Scientist: How does a small helical protein grip a surface where charged side chains, exposed backbone and hydrophobic patches lie side by side? Any polar group it buries gives up water and needs a new partner. That is the problem posed by this cupin type-2 domain-containing protein from Hyphomicrobiales.

The target sequence, possibly one domain of the protein, is: MVDTKPAVILRSPGDFETFRIKAEDGNYMAMIVDTVKDDVPFNVFFEVFEPDGATPLHHHGYAHEMFFVLKGEGESVCDGKTLPIKTGDAFLVRPGNDHIVRNTGADKLYCLTVMVPNEGFAELVRSGIPMDLPQADLDLLTVRS

The starting minibinder, 90 residues long, is: MSPEEKLEEVLRSFRKQYEEMLEFIRENLKDDPEFQERMTEVLDAMYKQMVKEARQAFDDGNSEYLEFFRETYRYYLEAMKERILERKKQ

This is the structural model for those sequences.
Amino acid sequence: MVDTKPAVILRSPGDFETFRIKAEDGNYMAMIVDTVKDDVPFNVFFEVFEPDGATPLHHHGYAHEMFFVLKGEGESVCDGKTLPIKTGDAFLVRPGNDHIVRNTGADKLYCLTVMVPNEGFAELVRSGIPMDLPQADLDLLTVRS
Amino acid sequence: MSPEEKLEEVLRSFRKQYEEMLEFIRENLKDDPEFQERMTEVLDAMYKQMVKEARQAFDDGNSEYLEFFRETYRYYLEAMKERILERKKQ
């Protein structure tokens, strides 16, 4: 019998593997789709920024990165231009552009992020410090309607 | 340099950096076998993905971007070294 990949991979918020890349970082990432584990050419994260938290100034050499703001407020700074962002906004960062996402609110900033291709990023995240996704964050993802 | 020669040069650079990082992990985590194994698994996975993605970029006609993969790989490996050295202090 030939091994095949499952047609559907279901992952619930309680199962998201969560890491902080460096101990002093003001953000952390919960893995929704992992390029290696799920055998796909992209990644998807639930990314949480604590108050005053930010990504480091960075760019992706080849990957496109999309952010969708699930809740909160902040700013996207790209090549010296600042764009305020808030719940419901989405923005795309093209390869080769220096970029920071910063939480400017008093509460956590929550984003869904996607990178295509992965460009080694999911592996960098896994090299970090494992942590539990805090209950408040889980509550956001499981809000009843 | 032909696109094929450029790909081969980048892949050789990945291999060299991978081998150097593997030695770094072995030398610096001798006394922490569980963490050593974890970092080696991450390194192996990252190397495999960088090779796969660089080859795909080449196949897609995007050879002009292959240098960016090399820069990204170097940057991420340096971040992993910092993580390892920080762990050793504890």

Colleague: Every structure and binding effect here comes from computation, not measurement. The binder meets the target with its second and third helices and the loop between them. We compare each design with the reference, the best so far, which is initially the starting sequence.

Scientist: Binder Q49 in helix 2 touches target T35 and V36, while binder N62 and Y65 meet target Y62, N62 through a hydrogen bond. In what direction, if any, would Q49Y+N62L+Y65L move predicted binding?

Colleague: Sharply downward. No reliable bound arrangement emerges. Leucine cannot supply N62's side-chain hydrogen bond, but any of the three substitutions could be responsible.

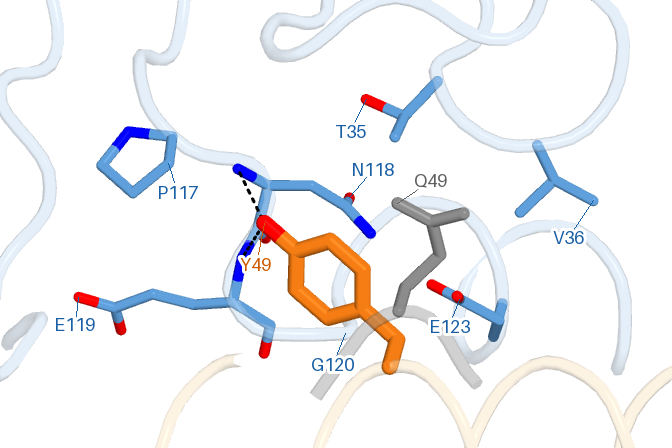
Q49Y near target T35, V36 and N118, with the old side chain gray, the new one orange and target residues blue. Each close-up shows one of several predicted models, with close polar atoms joined by dashes; a bond that most other predictions lack is treated as absent in the text.

Scientist: Binder M50 in helix 2 rests against target E119. If we make M50Y, do we lose affinity?

Colleague: Yes, predicted affinity falls. The tyrosine hydrogen-bonds to the backbone of target E119 and reaches G120, but binder R38 loses target P130 and binder E53 packs less against target N118. The rigid ring may disturb the fit elsewhere.

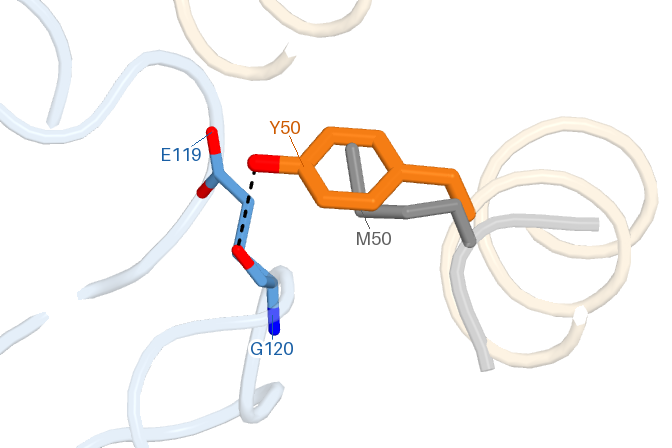
M50Y beside target E119 and G120.

Scientist: Binder M39 touches target S127, binder V42 touches target E123, R126 and S127, and binder F68 covers target G61. Is M39S+V42L+F68Q a stronger binder than the reference?

Colleague: No, it is predicted to be weaker. Q68 adds a hydrogen bond to the backbone of target G96, but S39 has no lasting contact and L42 loses target E123. Binder R38 also loses target G128 and P130 and sits near target R126, where like charges may repel.

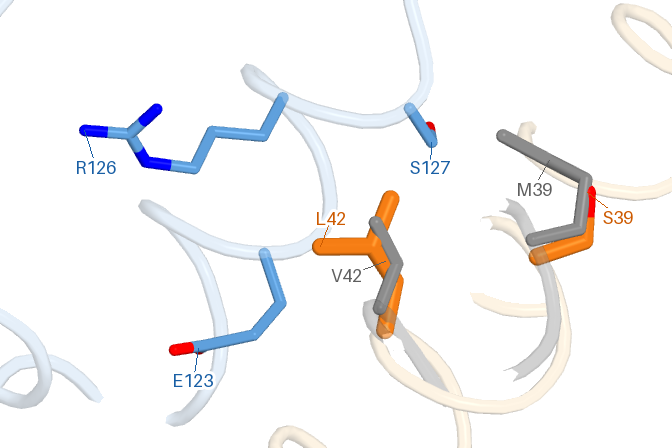
V42L and M39S near target E123, R126 and S127.

Scientist: Take M39E+V42Y+Y76W. Besides those M39 and V42 contacts, it involves binder Y76 in helix 3, which lies against target G120, F121 and L124. Which way would binding move?

Colleague: Far downward, by prediction, and the complex is too uncertain to read. Two larger side chains may crowd the interface, though the new charge could also matter.

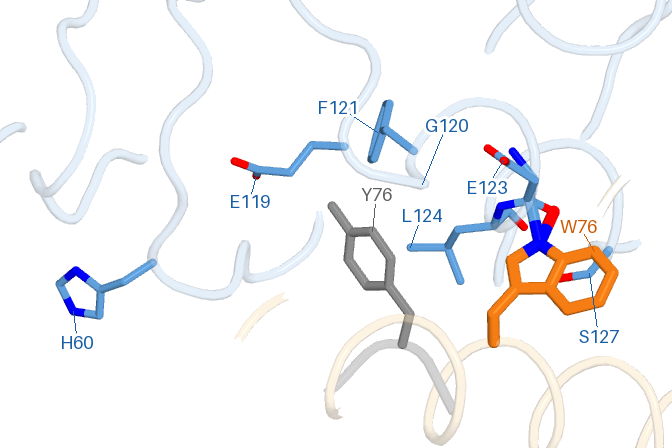
Y76W near target G120, F121 and L124.

Scientist: Binder E53 in helix 2 touches target P117 and N118 and hydrogen-bonds to the backbone of N118 and E119. Binder T72 hydrogen-bonds to target E119, and V42 lies along the target's E123 helix. Does V42N+E53H+T72F cost affinity?

Colleague: Yes, a great deal in the model, and the binder shifts position. N42 bonds to the backbone of target E123 and F72 reaches target G120 and L124, but H53 merely touches target E119. Losing the original polar anchors may explain the shift.

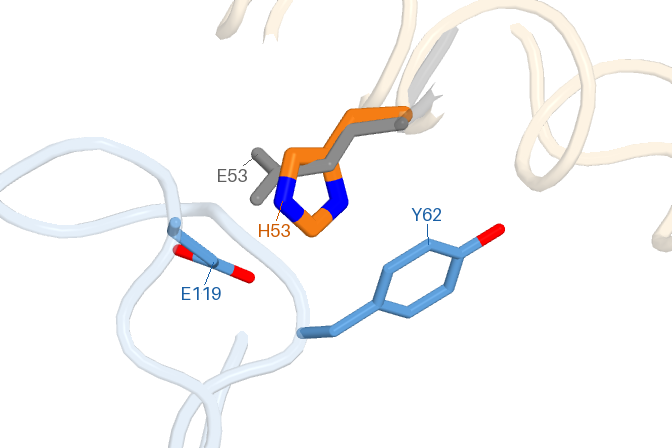
E53H near target Y62 and E119, with the old binder laid onto the new pose.

Scientist: Y76F removes just a hydroxyl from the ring against target G120, F121 and L124. Is that variant stronger?

Colleague: No, it is predicted to be much weaker. Phenylalanine keeps all three neighbours, and binder E53 loses some packing with target N118. The hydroxyl seems to matter, but the contacts don't explain so large a drop.

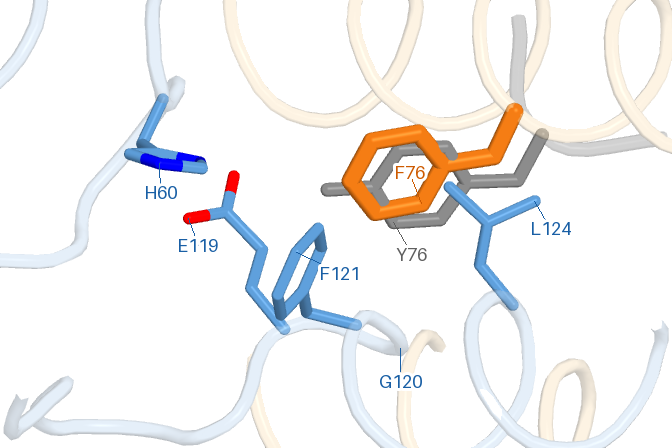
Y76F beside target G120, F121 and L124.

Scientist: Binder M46 touches target E123 and L124, and binder Y65 touches target Y62. Binder R83 in helix 3 bonds to the backbone of target S127 and lies along G128 and I129. Where would M46L+Y65D+R83Y take binding?

Colleague: Steeply down, in the prediction, with no dependable placement of the binder. The loss may be shared, since a flexible methionine, an aromatic contact and arginine's hydrogen-bonding group all go together.

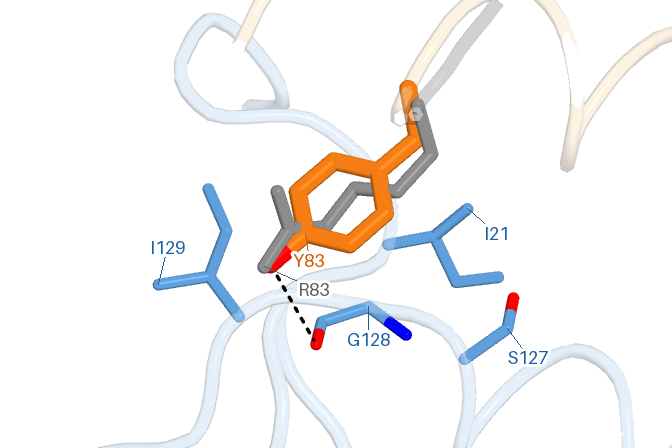
R83Y near target S127, G128 and I129.

Scientist: If we make E53Q alone, changing the residue that bonds to the backbone of target N118 and E119, do we lose affinity?

Colleague: Yes, computed affinity falls. Glutamine keeps target P117 and the E119 backbone bond but loses N118. A carboxylate can accept hydrogen bonds on both oxygens, so it probably suits this loop better than an amide.

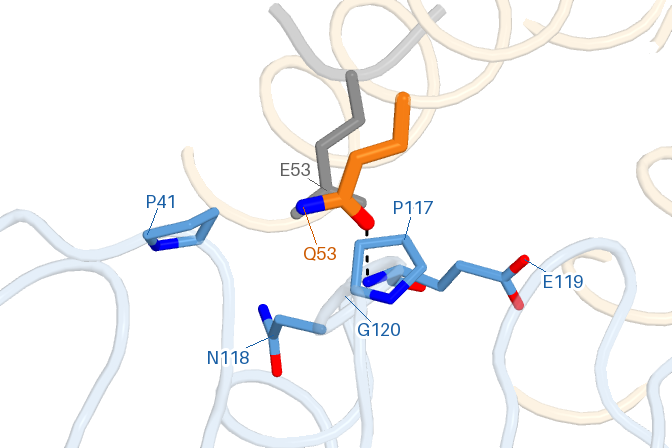
E53Q beside target P117, N118 and E119.

Scientist: Consider Y76L+E82D+R83Y in helix 3. Y76 covers target G120, F121 and L124, E82 grazes target K22, and R83 holds the target's S127 backbone. Does this design beat the reference?

Colleague: No, its expected binding is far weaker, and its position is unresolved. That fits the sensitivity of binder Y76, although the other substitutions may contribute.

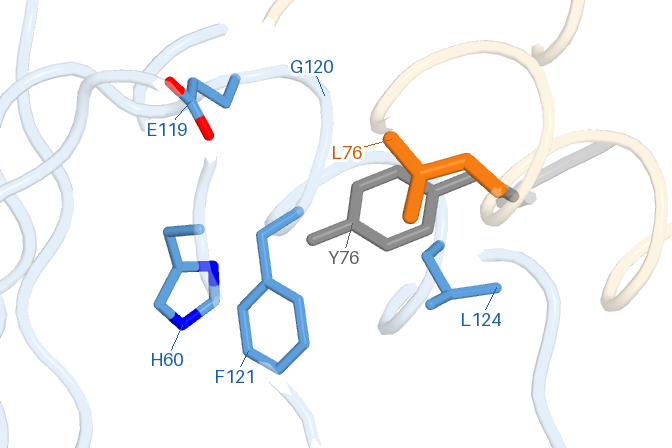
Y76L near target G120, F121 and L124.

Scientist: Binder A57 in helix 2 sits against target Y62. In what direction would A57T move binding?

Colleague: Downward, the model says. Threonine still touches target Y62, so the contacts give no reason. Its branched side chain is generally less comfortable in a helix than alanine, which may count.

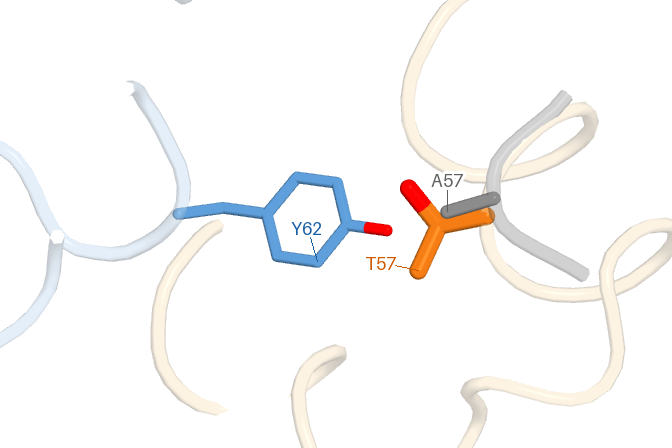
A57T beside target Y62.

Scientist: Binder M50 touches target E119, binder N62 bonds to target Y62, and binder F69 in helix 3 touches both. Would M50A+N62Q+F69L lose affinity?

Colleague: Yes, the predicted loss is large, and no convincing complex forms. Shrinking both hydrophobic residues may leave a gap over target E119, but the longer glutamine cannot be excluded.

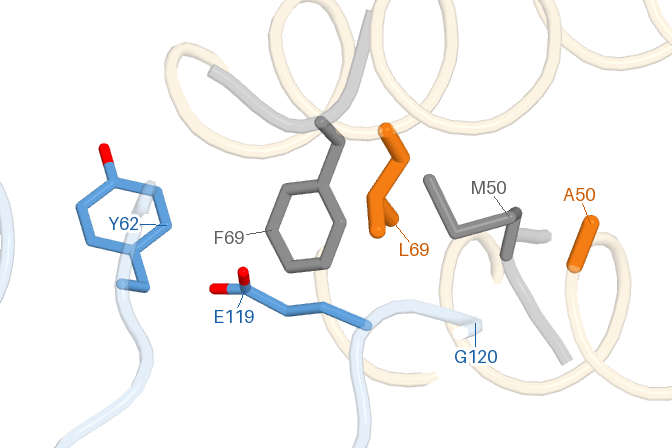
F69L and M50A near target Y62, E119 and G120.

Scientist: F69E changes only that ring between target Y62 and E119. Is it stronger than the reference?

Colleague: No, weaker by prediction. The glutamate loses target Y62 and puts a negative charge beside target E119, while binder T72 loses its hold on E119. Repulsion and lost aromatic packing are both plausible causes.

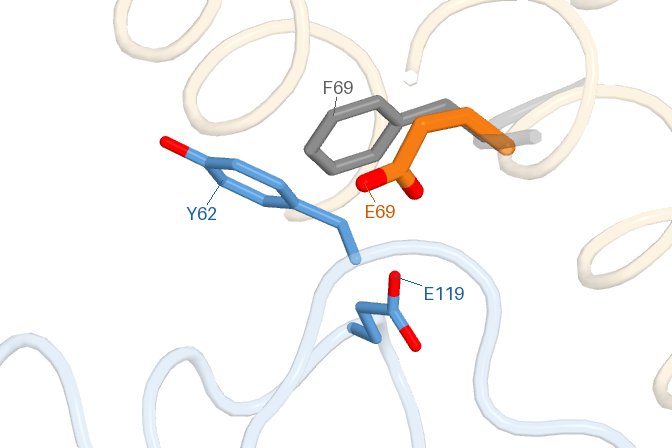
F69E near target Y62 and E119.

Scientist: Binder R38 in helix 2 bonds to the backbone of target R126 and G128 and touches P130. Which way would R38Y move binding?

Colleague: Upward, by prediction, so it becomes the reference. Tyrosine gives up target G128 and P130, keeps a backbone bond to R126 and now lies against that residue, which binder V42 no longer touches. Binder R83 gains packing with target S127. A neutral ring probably makes a better neighbour for arginine than another positive charge does.

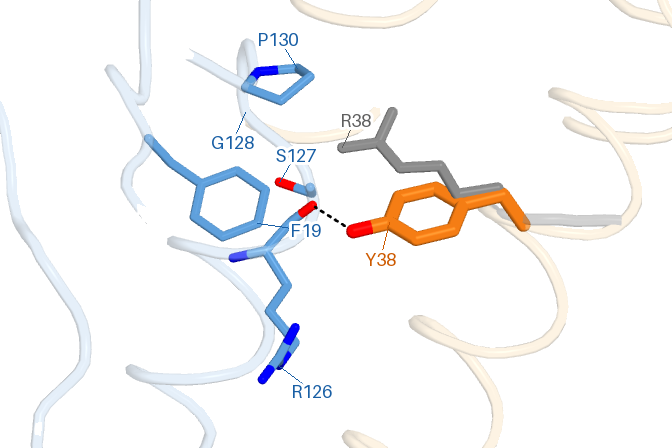
R38Y near target R126, G128 and P130.

Scientist: With Y38 in place, binder V42 touches target E123 and S127, binder Q49 touches target V36, and binder M80 touches target S127. Do we lose affinity with V42K+Q49T+M80Y?

Colleague: Yes, modelled affinity falls steeply. T49 bonds to target E123 and Y80 adds target L124, but K42 lies against target R126. Binder Y38, M39 and M50 all lose packing. The lysine's charge or the added bulk may unsettle this end of the interface.

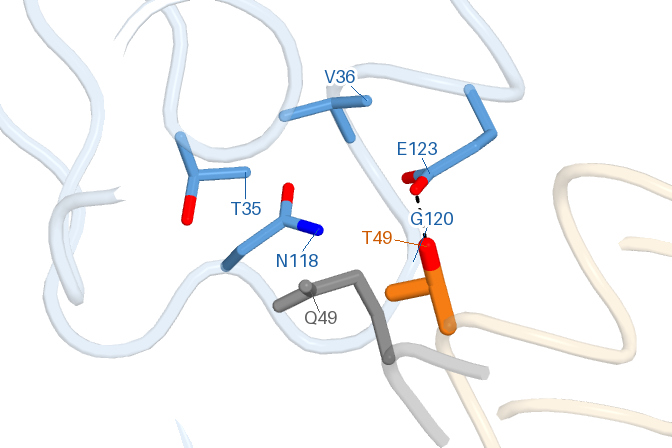
Q49T near target V36 and E123.

Scientist: Binder Q49 touches target V36, binder F68 covers target G61, and binder A79 in helix 3 only brushes target L124. Is Q49D+F68S+A79I stronger than the reference?

Colleague: Yes, it is predicted to be stronger, and all three carry forward with Y38. D49 hydrogen-bonds to target N118 and the G120 backbone, despite the like charge of target E123 nearby. S68 still meets target G61, and I79 reaches target K22 and L124. The new bonds and fuller hydrophobic packing may both help, but no design separates them.

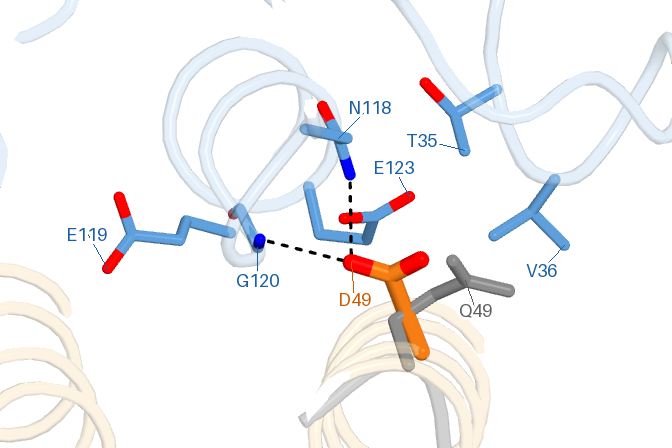
Q49D near target N118, G120 and E123.

Scientist: Binder M39 touches target S127, binder N62 bonds to target Y62, and binder T72 now just skims target G61 and E119. Where would M39F+N62K+T72V move binding?

Colleague: Downward, as computed. F39 keeps target S127, though binder V42 loses it, and V72 stays marginal. K62 touches target Y62 without the hydrogen bond, which is one possible cause.

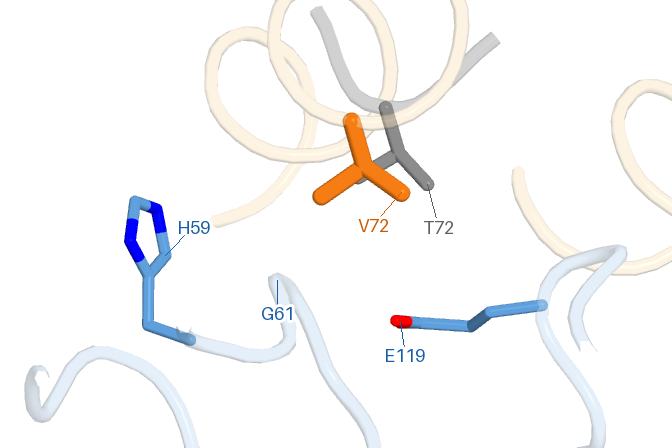
T72V near target H59, G61 and E119.

Scientist: Binder Y38 lies against target R126 and bonds to its backbone. If we make Y38L, do we lose affinity?

Colleague: Yes, predicted affinity drops. Leucine holds no consistent contact, and binder D49 packs less against target N118. Binder V42 regains target R126 and binder S68 bonds to the target's G61 backbone, apparently without compensating. Removing arginine's charge thus seems insufficient, and tyrosine's reach and hydroxyl probably matter too.

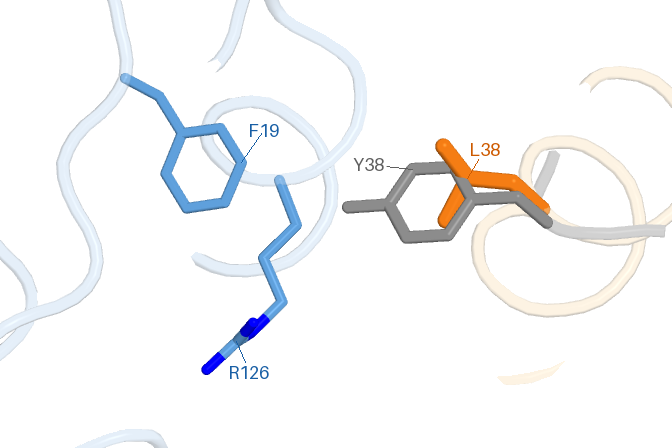
Y38L near target F19 and R126.

Scientist: Binder D49 bonds to target N118 and G120, binder E53 to the target's N118 and E119 backbone, and binder F69 touches target Y62 and E119. Is D49Y+E53D+F69Q stronger?

Colleague: No, it is expected to be weaker. Y49 takes up backbone bonds to target N118 and E119, but D53 and Q69 hardly reach the target. Binder A57 loses target Y62, and binder E64 replaces binder N62 in bonding to it. Aspartate may simply be too short at 53, though it isn't tested alone.

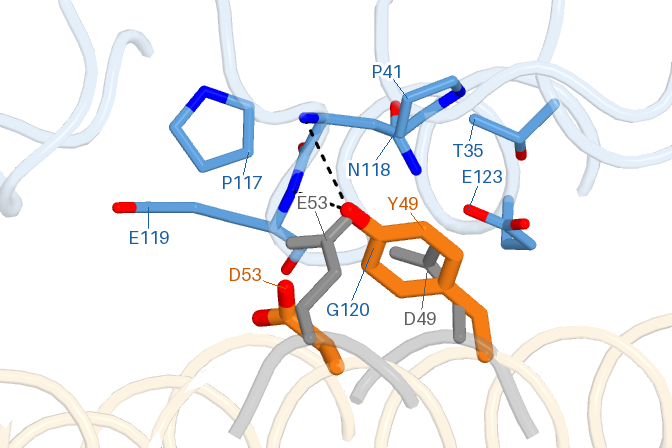
D49Y and E53D near target P117, N118, E119 and G120.

Scientist: Take Y38K+E53K+T72I, where Y38 holds target R126, E53 holds the target's N118 and E119 backbone, and T72 makes only faint contact. In what direction would binding move?

Colleague: Far downward, in the prediction. K38 keeps the backbone bond to target R126 but loses the packing, K53 bonds only to the target's N118 backbone, and I72 meets target H59 and H60. Binder R83 loses its bond to target S127. Both lysines plausibly hurt, given the single substitutions at those positions.

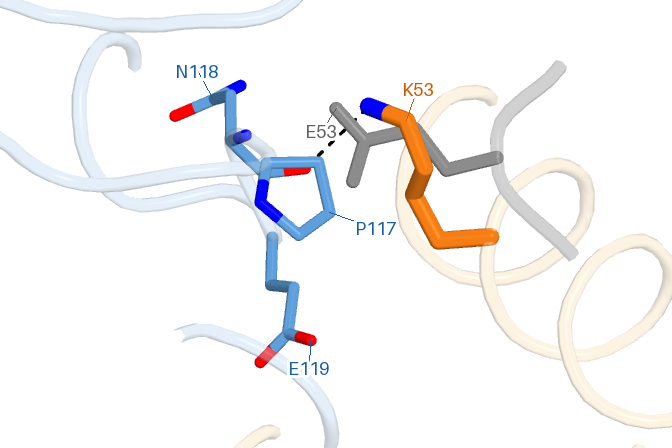
E53K beside target P117, N118 and E119.

Scientist: Which design is best overall?

Colleague: The one carrying R38Y+Q49D+F68S+A79I. It is predicted to bind far better than the start, with a confidently modelled interface that includes salt bridges from binder K52 to target D39 and from binder E82 to target K22.

Its sequence is: MSPEEKLEEVLRSFRKQYEEMLEFIRENLKDDPEFQEYMTEVLDAMYKDMVKEARQAFDDGNSEYLESFRETYRYYLEIMKERILERKKQ

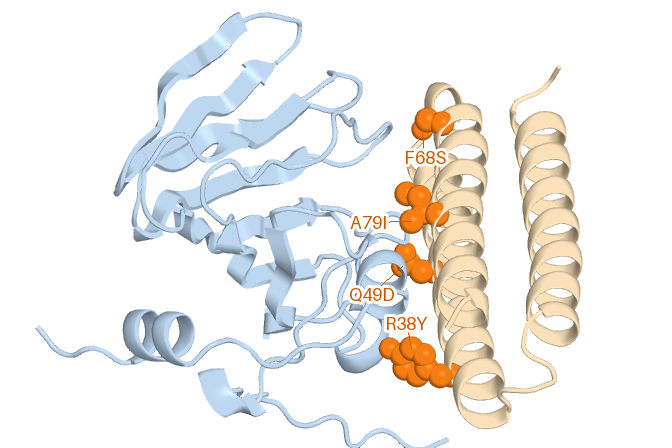
The whole final complex, with the target pale blue, the binder pale orange and side chains that differ from the start as orange spheres.

Scientist: So what does this target want from a binder?

Colleague: The predictions favor hydrogen-bond acceptors facing the target loop from P117 to G120, meaning glutamate at binder 53 and, less certainly, aspartate at 49. They favor tyrosine at binder 38 against target R126, and tyrosine specifically at 76 against target F121 and L124. Around target Y62 and E119, they favor a small A57, a flexible M50 and an aromatic F69.

Support is less direct for the binder's hydrophobic M39, V42, M46, I79 and M80 along the target helix, R83 bonding just beyond it, N62 and Y65 at target Y62, and the small S68, since these change only in groups.

The predictions argue against positive charge beside target R126, an acid at binder 69, a bulky ring at 50, and removing the hydroxyl at 76 or the carboxylate at 53. They also discourage adding a contact at the expense of the existing fit, since several designs gain a hydrogen bond and are still expected to bind more weakly.